# Mutating a minibinder against a SWIM zinc finger protein

The target is a SWIM zinc finger family protein from Bacillaceae.

Target sequence: MRDFSELMIEMEIHVNETIMKRGLTYYRENRIMDADIFPTHVHGIVNGKGDDYDTIVYLDQFENSICTCPFNGYCKHIAALVFYVQDHNEFMVEETNSFPAEIRGFSKDDLVQMIQTLGERNSFIRQAVLDYIRKEKP

Starting binder sequence: PPGESPAARRARYDALRRQAEALARRGDYAGVGRLAQRELGLPAGRAERALERHRRRLRRLREDPGISAAERLRQFAKADRTFLEIVLHQ

Folding the sequences together gives this model.
Amino acid sequence: MRDFSELMIEMEIHVNETIMKRGLTYYRENRIMDADIFPTHVHGIVNGKGDDYDTIVYLDQFENSICTCPFNGYCKHIAALVFYVQDHNEFMVEETNSFPAEIRGFSKDDLVQMIQTLGERNSFIRQAVLDYIRKEKP
Amino acid sequence: PPGESPAARRARYDALRRQAEALARRGDYAGVGRLAQRELGLPAGRAERALERHRRRLRRLREDPGISAAERLRQFAKADRTFLEIVLHQ
Repeated sequence: MRDFSELMIEMEIHVNETIMKRGLTYYRENRIMDADIFPTHVHGIVNGKGDDYDTIVYLDQFENSICTCPFNGYCKHIAALVFYVQDHNEFMVEETNSFPAEIRGFSKDDLVQMIQTLGERNSFIRQAVLDYIRKEKP
Repeated sequence: PPGESPAARRARYDALRRQAEALARRGDYAGVGRLAQRELGLPAGRAERALERHRRRLRRLREDPGISAAERLRQFAKADRTFLEIVLHQ
């Protein structure tokens, strides 16, 4: 719904062409591992060489965009995240991920029964729950 | 809080940021996460994940023999600023 043409213009002003091309390649290679789109900014986790970097693109103040990668300036990870935002703006974080709110409506006993039922029906879910328990209880 | 003026909200946020910066200077990143959870409503899962990623990044920087001391300090500062933005920015 939101028009990001101004964001693209700002990126073209601040990010040199070579870095932008590398950013587009990174986006097309599915290196955006996770992203949260807020009204003012996007926080992405971008898979890089040897590390996953935290990248923040400010939608109305692009010049403030940052990344934890070693590059000094506007990096390909920032550019990749801009391309991601342009294609994925329909999923905004509206202050709620409904999953936490929906499961808060159940009692402890209901949640236990839910986990047991799902685990009986799906061995992948059962193993995932067991792995979590073993991780939290050394 | 309801009824809080824009100026009061801004002042409260600025105070929280100074508090978080002081905690980060001491290396108390878990304290930053708890502050954001309590005062800004940051979900506990997001706080935990941000903390885990930040600690891993700091460890990697500390142990990297391929960067100069000056470059390591620059990247530490960059990591700290980014962590604060992630946990304090709604």

Every structure and effect described here comes from computational prediction, not measurement.

## The binder's third and fourth helices

In the model, do the binder mutations p.Arg53Ile and p.Lys78Trp tighten or loosen the complex? They loosen it greatly, so the starting design remains the baseline. There, binder Arg53 in helix 3 rests on target Ile45, hydrogen-bonds to the Asp52 backbone and forms a salt bridge with Asp54. Binder Lys78 in helix 4 bonds to the backbone of target Cys67, Cys69 and Phe71. Both replacements remove a positive charge, and the mutant cannot be placed reliably.

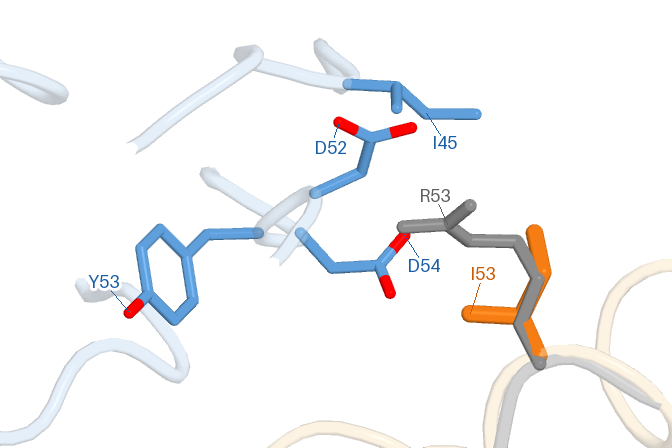
Binder p.Arg53Ile beside target Ile45, Asp52 and Asp54, with the old side chain gray, the new one orange and target residues blue. Here and below, any dashes link polar atoms that lie close in one sampled model; the discussion ignores those that don't recur across predictions.

Is it true that p.Arg53Tyr, p.Arg60Ser and p.Thr82Tyr would impair recognition? True, predicted recognition suffers badly. Binder Arg53 and Arg60 pair with target Asp54 and Asp51, salt bridges that neutral residues cannot form. Tyrosine may also crowd the spot where binder Thr82 meets target Ile66 and Thr68, though no dependable pose confirms this.

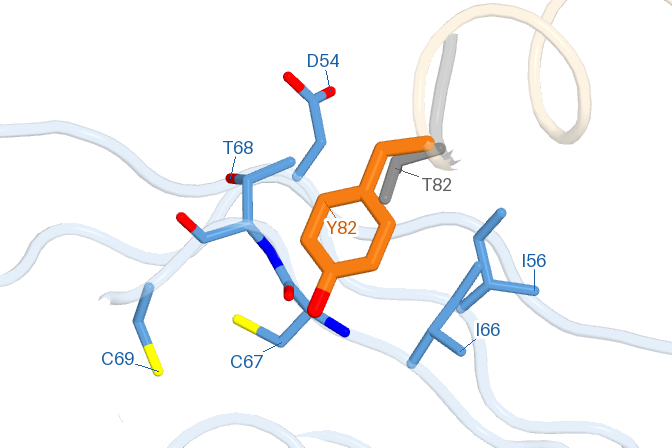
Binder p.Thr82Tyr near target Ile56, Ile66 and Thr68.

Should I expect p.Glu71Ile, p.Thr82Ile and p.Ile86Arg to boost binding? No, expect a steep decline. Locally the changes look useful: binder Ile82 adds contact with target Ile56 and Cys67, and binder Arg86 bonds to target Asp54 and the Gly44 backbone, while binder Ile71 holds nothing steadily. But the binder moves, its Arg57 loses bonds to target Asp54 and Thr68, and its Arg53 releases target Asp52. The new arginine may compete for an aspartate already in use.

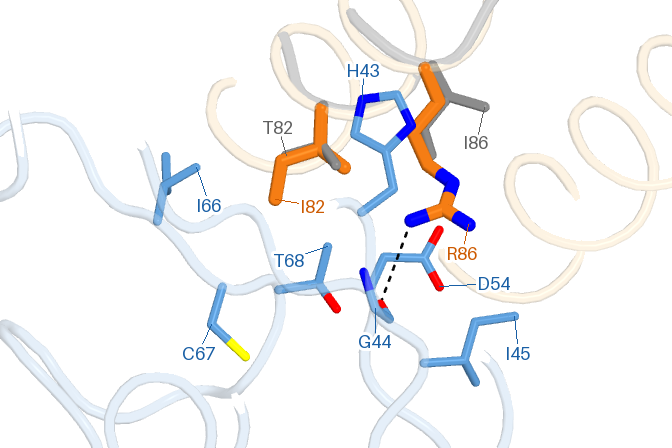
Binder p.Thr82Ile and p.Ile86Arg with target His43, Asp54, Ile66 and Thr68.

What is the verdict on p.Arg53Lys with p.Glu71Ser: tighter, looser or the same? Much looser in the model, with no trustworthy placement. Binder Glu71 only grazes target Pro70, so suspicion falls on binder position 53. Lysine keeps the charge but lacks arginine's flat, branched head, which may be needed to engage target Asp52 and Asp54 together.

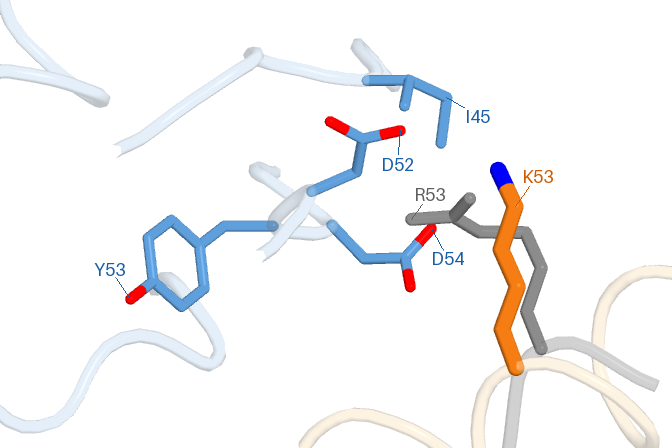
Binder p.Arg53Lys beside target Ile45, Asp52 and Asp54.

Do p.Arg46Asn, p.Arg53Glu and p.Glu85Gln sacrifice binding strength? Yes, predicted strength falls sharply. In the baseline, binder Arg46 lies against target Phe38, and binder Glu85 bonds to target Tyr58 and touches Ile66. The mutant's arrangement is uncertain, but repulsion between its Glu53 and target Asp54 is a plausible cause.

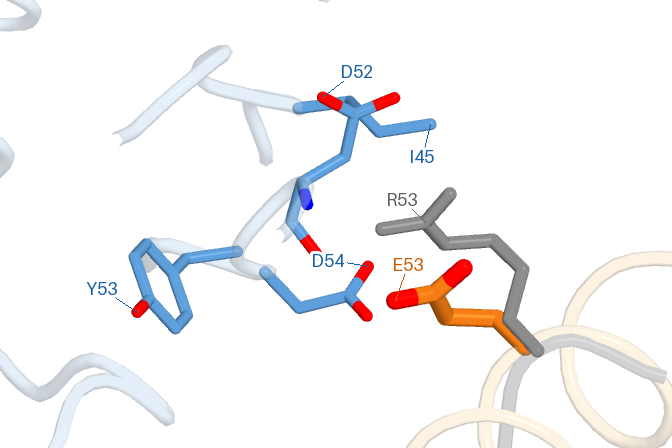
Binder p.Arg53Glu facing target Asp52 and Asp54.

## The binder's tail and the target's aspartate strand

Do p.Gln75Arg and p.His89Asn tighten or loosen the modelled complex? Neither; it fares about the same, and the baseline is kept. Binder Arg75 sits on target Pro70 as glutamine did. In the binder's tail, Asn89 only skims target His41 and Tyr58, where histidine packed. The binder shifts and its Arg60 stops leaning on target Asp51, so these packing contacts seem dispensable, unless opposing effects cancel.

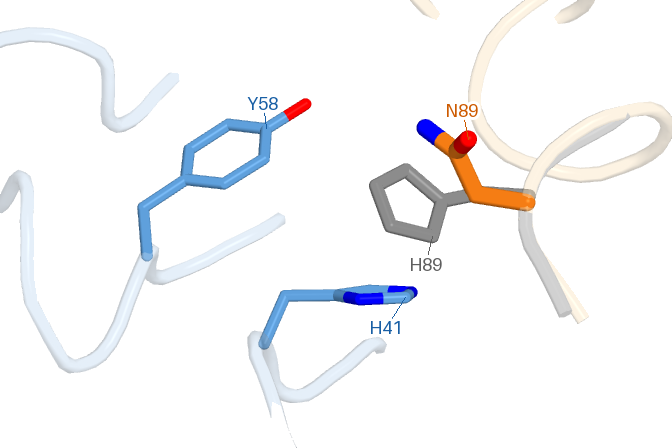
Binder p.His89Asn beside target His41 and Tyr58.

Would p.Arg57Leu, p.Arg60Pro and p.Ile86Ala impair recognition? Yes, severely, and the prediction finds no reliable pose. Leucine cannot reproduce the bonds from binder Arg57 to target Asp54, Thr68 and the Asp52 backbone. Proline removes the charge facing target Asp51 and may distort helix 3. Alanine offers less surface than binder Ile86 to target His43 and Asp54.

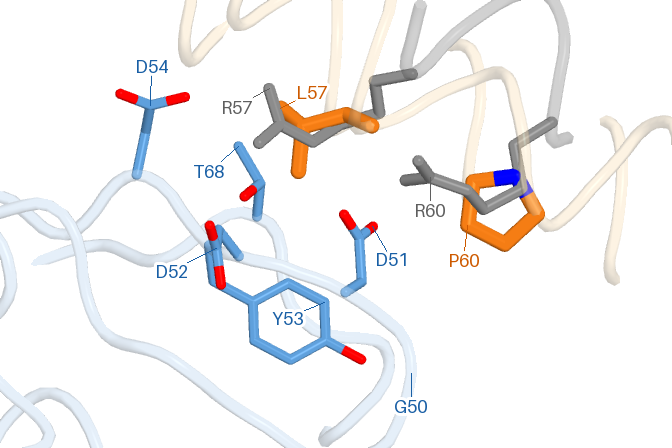
Binder p.Arg57Leu and p.Arg60Pro near target Asp51, Asp54 and Thr68.

Should I expect a boost from p.Arg57Gln with p.Lys78Gln? No, expect a large decline and an ill-defined complex. Glutamine can donate hydrogen bonds but is shorter and uncharged. Polarity alone appears insufficient at target Asp54, at the loop backbone around target Cys69, or at both.

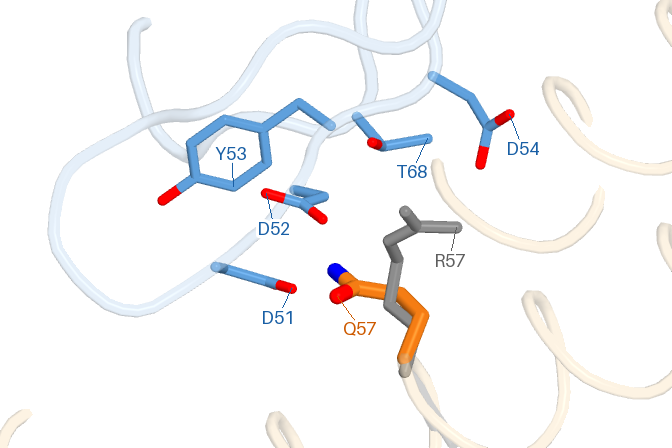
Binder p.Arg57Gln with target Asp52, Asp54 and Thr68.

Is predicted binding tighter, looser or the same with p.Arg53Glu and p.Ala79Ile? Far looser, with no convincing placement. An acid again replaces the partner of target Asp54. Binder Ala79 hardly reaches target Thr68, and the effect of enlarging it cannot be separated from the charge reversal.

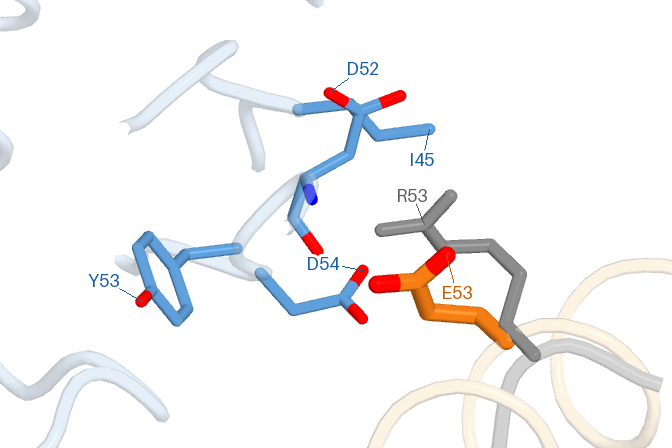
Binder p.Arg53Glu near target Ile45, Tyr53 and Asp54.

Does pairing p.Arg46Trp with p.Arg53His sacrifice strength? Yes, the computed loss is large. Tryptophan could in principle lie against target Phe38, but the structure is too uncertain to tell. Histidine, short and mostly neutral, is probably a poor partner for target Asp54.

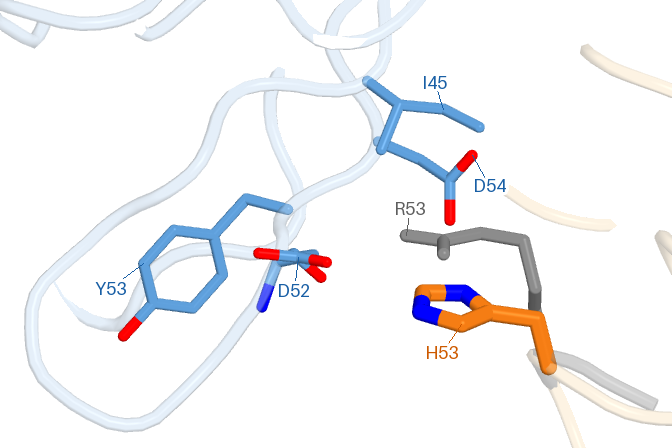
Binder p.Arg53His beside target Ile45 and Asp54.

In the model, do p.Arg53Gln, p.Arg57Asp and p.Glu85Ser tighten or loosen the complex? They loosen it drastically, leaving its geometry unresolved. Target Asp54 loses its arginine partners and would face another acid. Serine is also probably too short to reach target Tyr58 as binder Glu85 does.

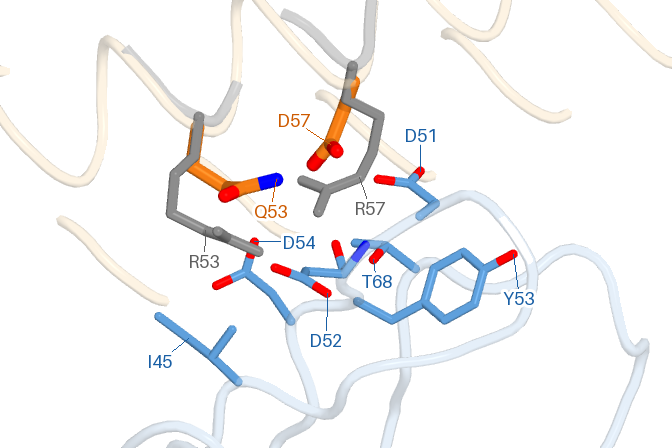
Binder p.Arg57Asp and p.Arg53Gln facing target Asp51, Asp52, Asp54 and Thr68.

## Helix 4 and the target loop around Pro70

Is it true that p.Glu71Pro with p.Gln75Lys would impair recognition? True, predicted recognition is much poorer, and no clear pose emerges. Binder Glu71 brushes target Pro70, and binder Gln75 rests on it, which hardly explains such a loss. Since arginine was tolerated at binder position 75, proline disturbing helix 4 is one possibility.

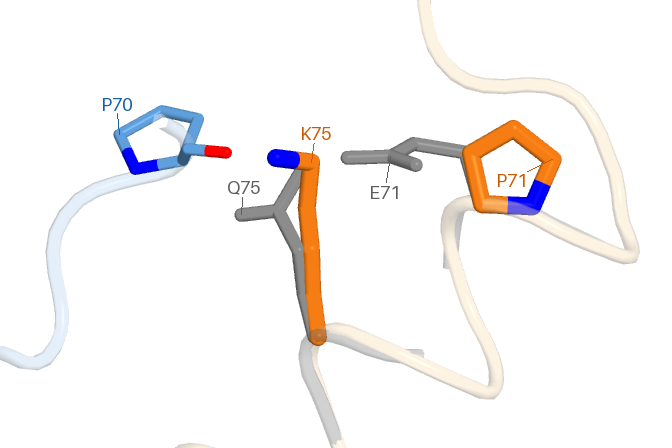
Binder p.Gln75Lys and p.Glu71Pro around target Pro70.

Are p.Lys78Tyr, p.Glu85Gln and p.Ile86Pro likely to boost binding? No, expect a heavy decline. With no credible structure, the reasons are inferred: tyrosine cannot mimic lysine's compact charged tip among the target loop's backbone oxygens, and proline may break helix 4 where it meets target His43 and Asp54.

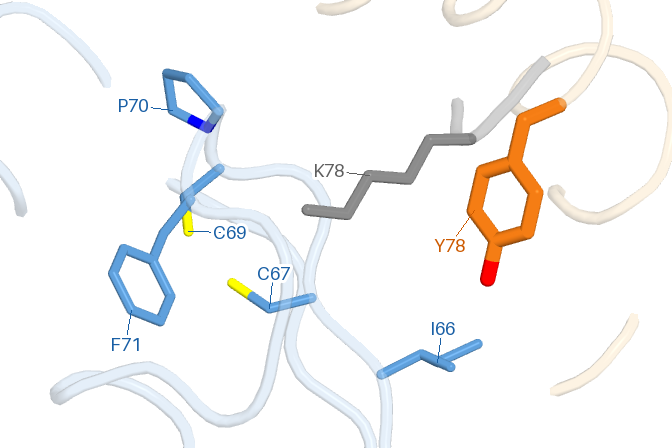
Binder p.Lys78Tyr with target Cys67, Cys69 and Phe71.

What is the verdict on p.Arg53Leu with p.Glu71Lys: tighter, looser or the same? Much looser, by prediction, and without a settled pose. Leucine might cover target Ile45 but cannot bond to Asp52 or Asp54. A new positive charge at the binder's peripheral position 71 does not rescue the mutant.

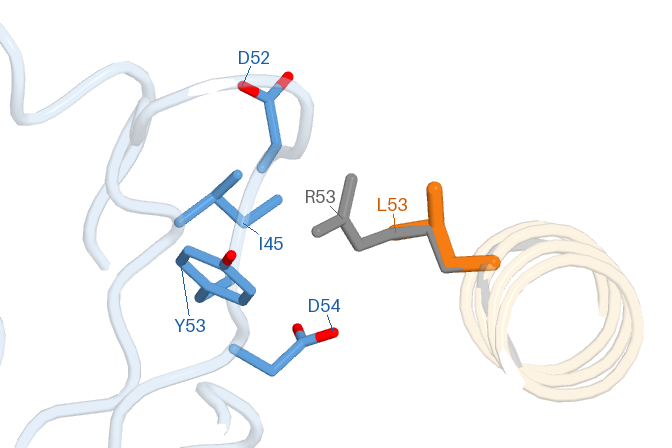
Binder p.Arg53Leu beside target Ile45, Asp52 and Asp54.

Do p.Ala36Gly and p.Ala79Ser sacrifice binding strength? No, predicted strength improves, and this mutant becomes the baseline. Binder position 36, in helix 2, has no lasting target contact either way, and binder Ser79 only grazes target Thr68, like the alanine before it. Elsewhere, binder Arg46 gains a salt bridge to target Asp36 and binder Thr82 meets target Asp54, while binder Arg53 loses its bond to the target's Asp52 backbone. The benefit seems indirect, since neither mutation's own contacts explain it.

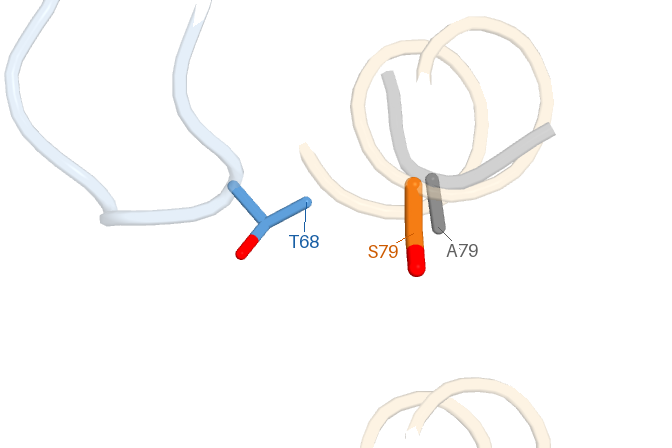
Binder p.Ala79Ser next to target Thr68.

Do p.Thr82Val and p.Glu85Leu tighten or loosen the modelled complex? They tighten it, and both join the baseline. Binder Val82 keeps threonine's shape and its contacts with target Asp54, Ile66 and Thr68, though not Ile56. Binder Leu85 now covers target Ile56, giving up glutamate's bond to Tyr58 and contact with Ile66. Nonpolar side chains plausibly suit this isoleucine patch, but the gain belongs to the pair.

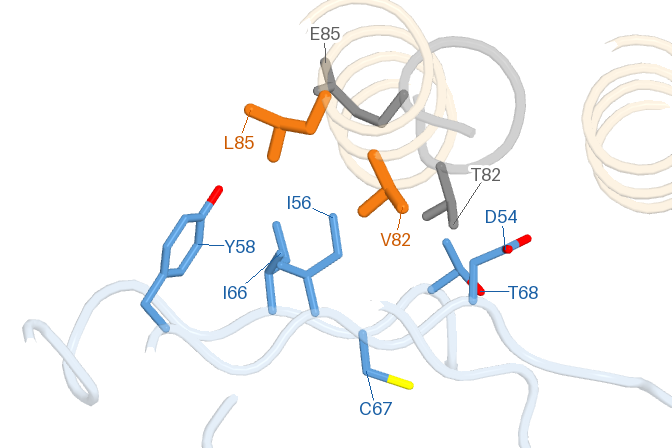
Binder p.Thr82Val and p.Glu85Leu with target Ile56, Tyr58, Ile66 and Thr68.

Would p.Gln75Ala with p.Lys78Ala impair recognition? Yes, the prediction is far worse, and neither is kept. Binder Ala75 still touches target Pro70, whereas binder Ala78 retains only target Ile66 and loses the backbone bonds to Cys67, Cys69 and Phe71, the likelier cause. The binder shifts, gaining contacts at target Gly50 and Asp51 but losing packing at Asp54 and His41.

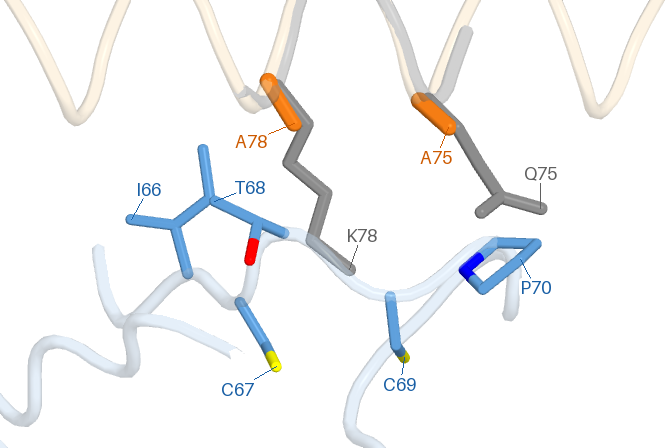
Binder p.Lys78Ala and p.Gln75Ala along target Ile66 to Pro70.

## Helix 3 and the loop before it

Should I expect p.Arg10Pro, p.Arg56Leu and p.Arg57Phe to boost binding? No, expect a large decline, so the baseline stands. Binder Phe57 lies on target Asp51, Tyr53 and Thr68, but arginine's salt bridges to Asp51 and Asp54 and its hydrogen bonds are gone. In the shifted pose, binder Leu56 has no stable contact and binder Arg60 releases the target's Gly50 backbone. Packing seems a poor substitute for charge here, although binder Pro10, away from the interface, may also unsettle helix 1.

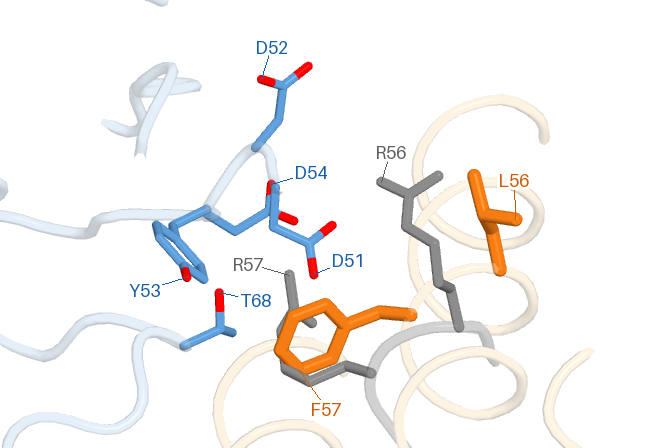
Binder p.Arg57Phe and p.Arg56Leu near target Asp51, Tyr53, Asp54 and Thr68.

Is binding tighter, looser or the same with p.Leu42Ile, p.Arg46Tyr and p.Ala69Pro? Tighter in the model, and all are carried forward. Binder Tyr46 trades arginine's salt bridges with target Asp34 and Asp36 for a hydrogen bond to His43 and packing against His43 and Phe124. As the pose adjusts, binder Pro43 settles onto the target helix at Phe124, Gln127 and Ala128, while binder His89 leaves target Tyr58. Binder Ile42 and Pro69 make no consistent target contact but may shape the backbone, so tyrosine cannot take sole credit.

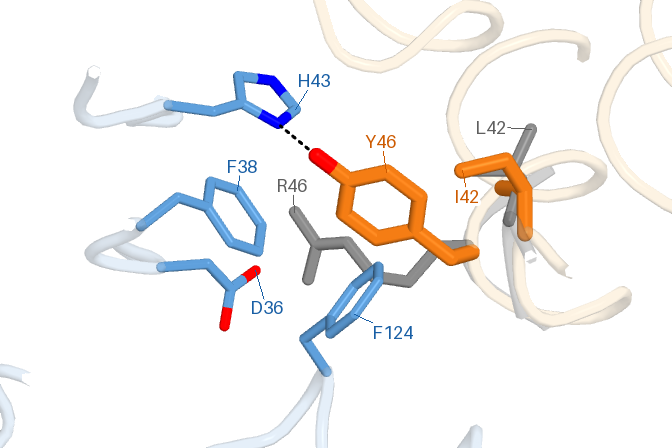
Binder p.Arg46Tyr and p.Leu42Ile with target Asp36, Phe38, His43 and Phe124.

## The whole interface

The best design combines p.Ala36Gly, p.Leu42Ile, p.Arg46Tyr, p.Ala69Pro, p.Ala79Ser, p.Thr82Val and p.Glu85Leu. Its interface is confidently modelled, and its predicted binding is far better than the starting design's.

Its sequence: PPGESPAARRARYDALRRQAEALARRGDYAGVGRLGQRELGIPAGYAERALERHRRRLRRLREDPGISPAERLRQFAKSDRVFLLIVLHQ

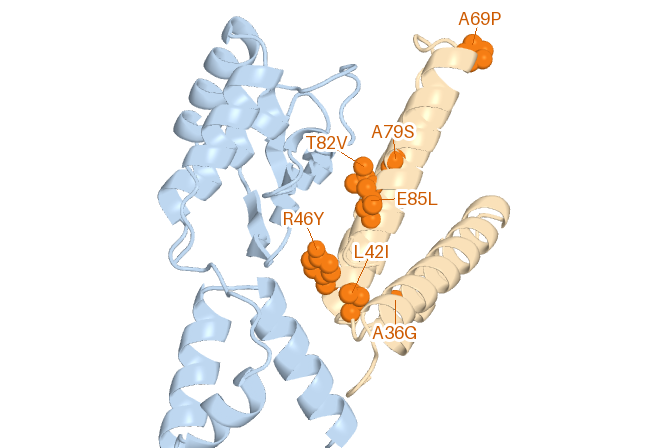
The final complex, with the target pale blue, the binder pale orange and side chains that differ from the start as orange spheres.

What does this target want from a binder? The predictions favor arginines at binder positions 53, 57 and 60, facing the target's acidic strand from Asp51 to Asp54, and lysine at binder position 78, bonding to the backbone of target Cys67, Cys69 and Phe71. Every mutant that replaces one of these fares far worse, although none is changed alone.

Around that charged core, the predictions favor moderately sized nonpolar residues: binder Val82 and Leu85 over the target's Ile56 and Ile66 patch, with binder Ile86 kept against target His43 and Asp54. Binder Tyr46 and Pro43 extend the interface to target Phe124. They disfavor acids or neutral residues in place of the core's positive charges, and even lysine at binder position 53. More tentatively, they argue against arginine at binder position 86 and against proline within the contacting stretches of helix, though it is accepted at binder position 69 near the start of helix 4.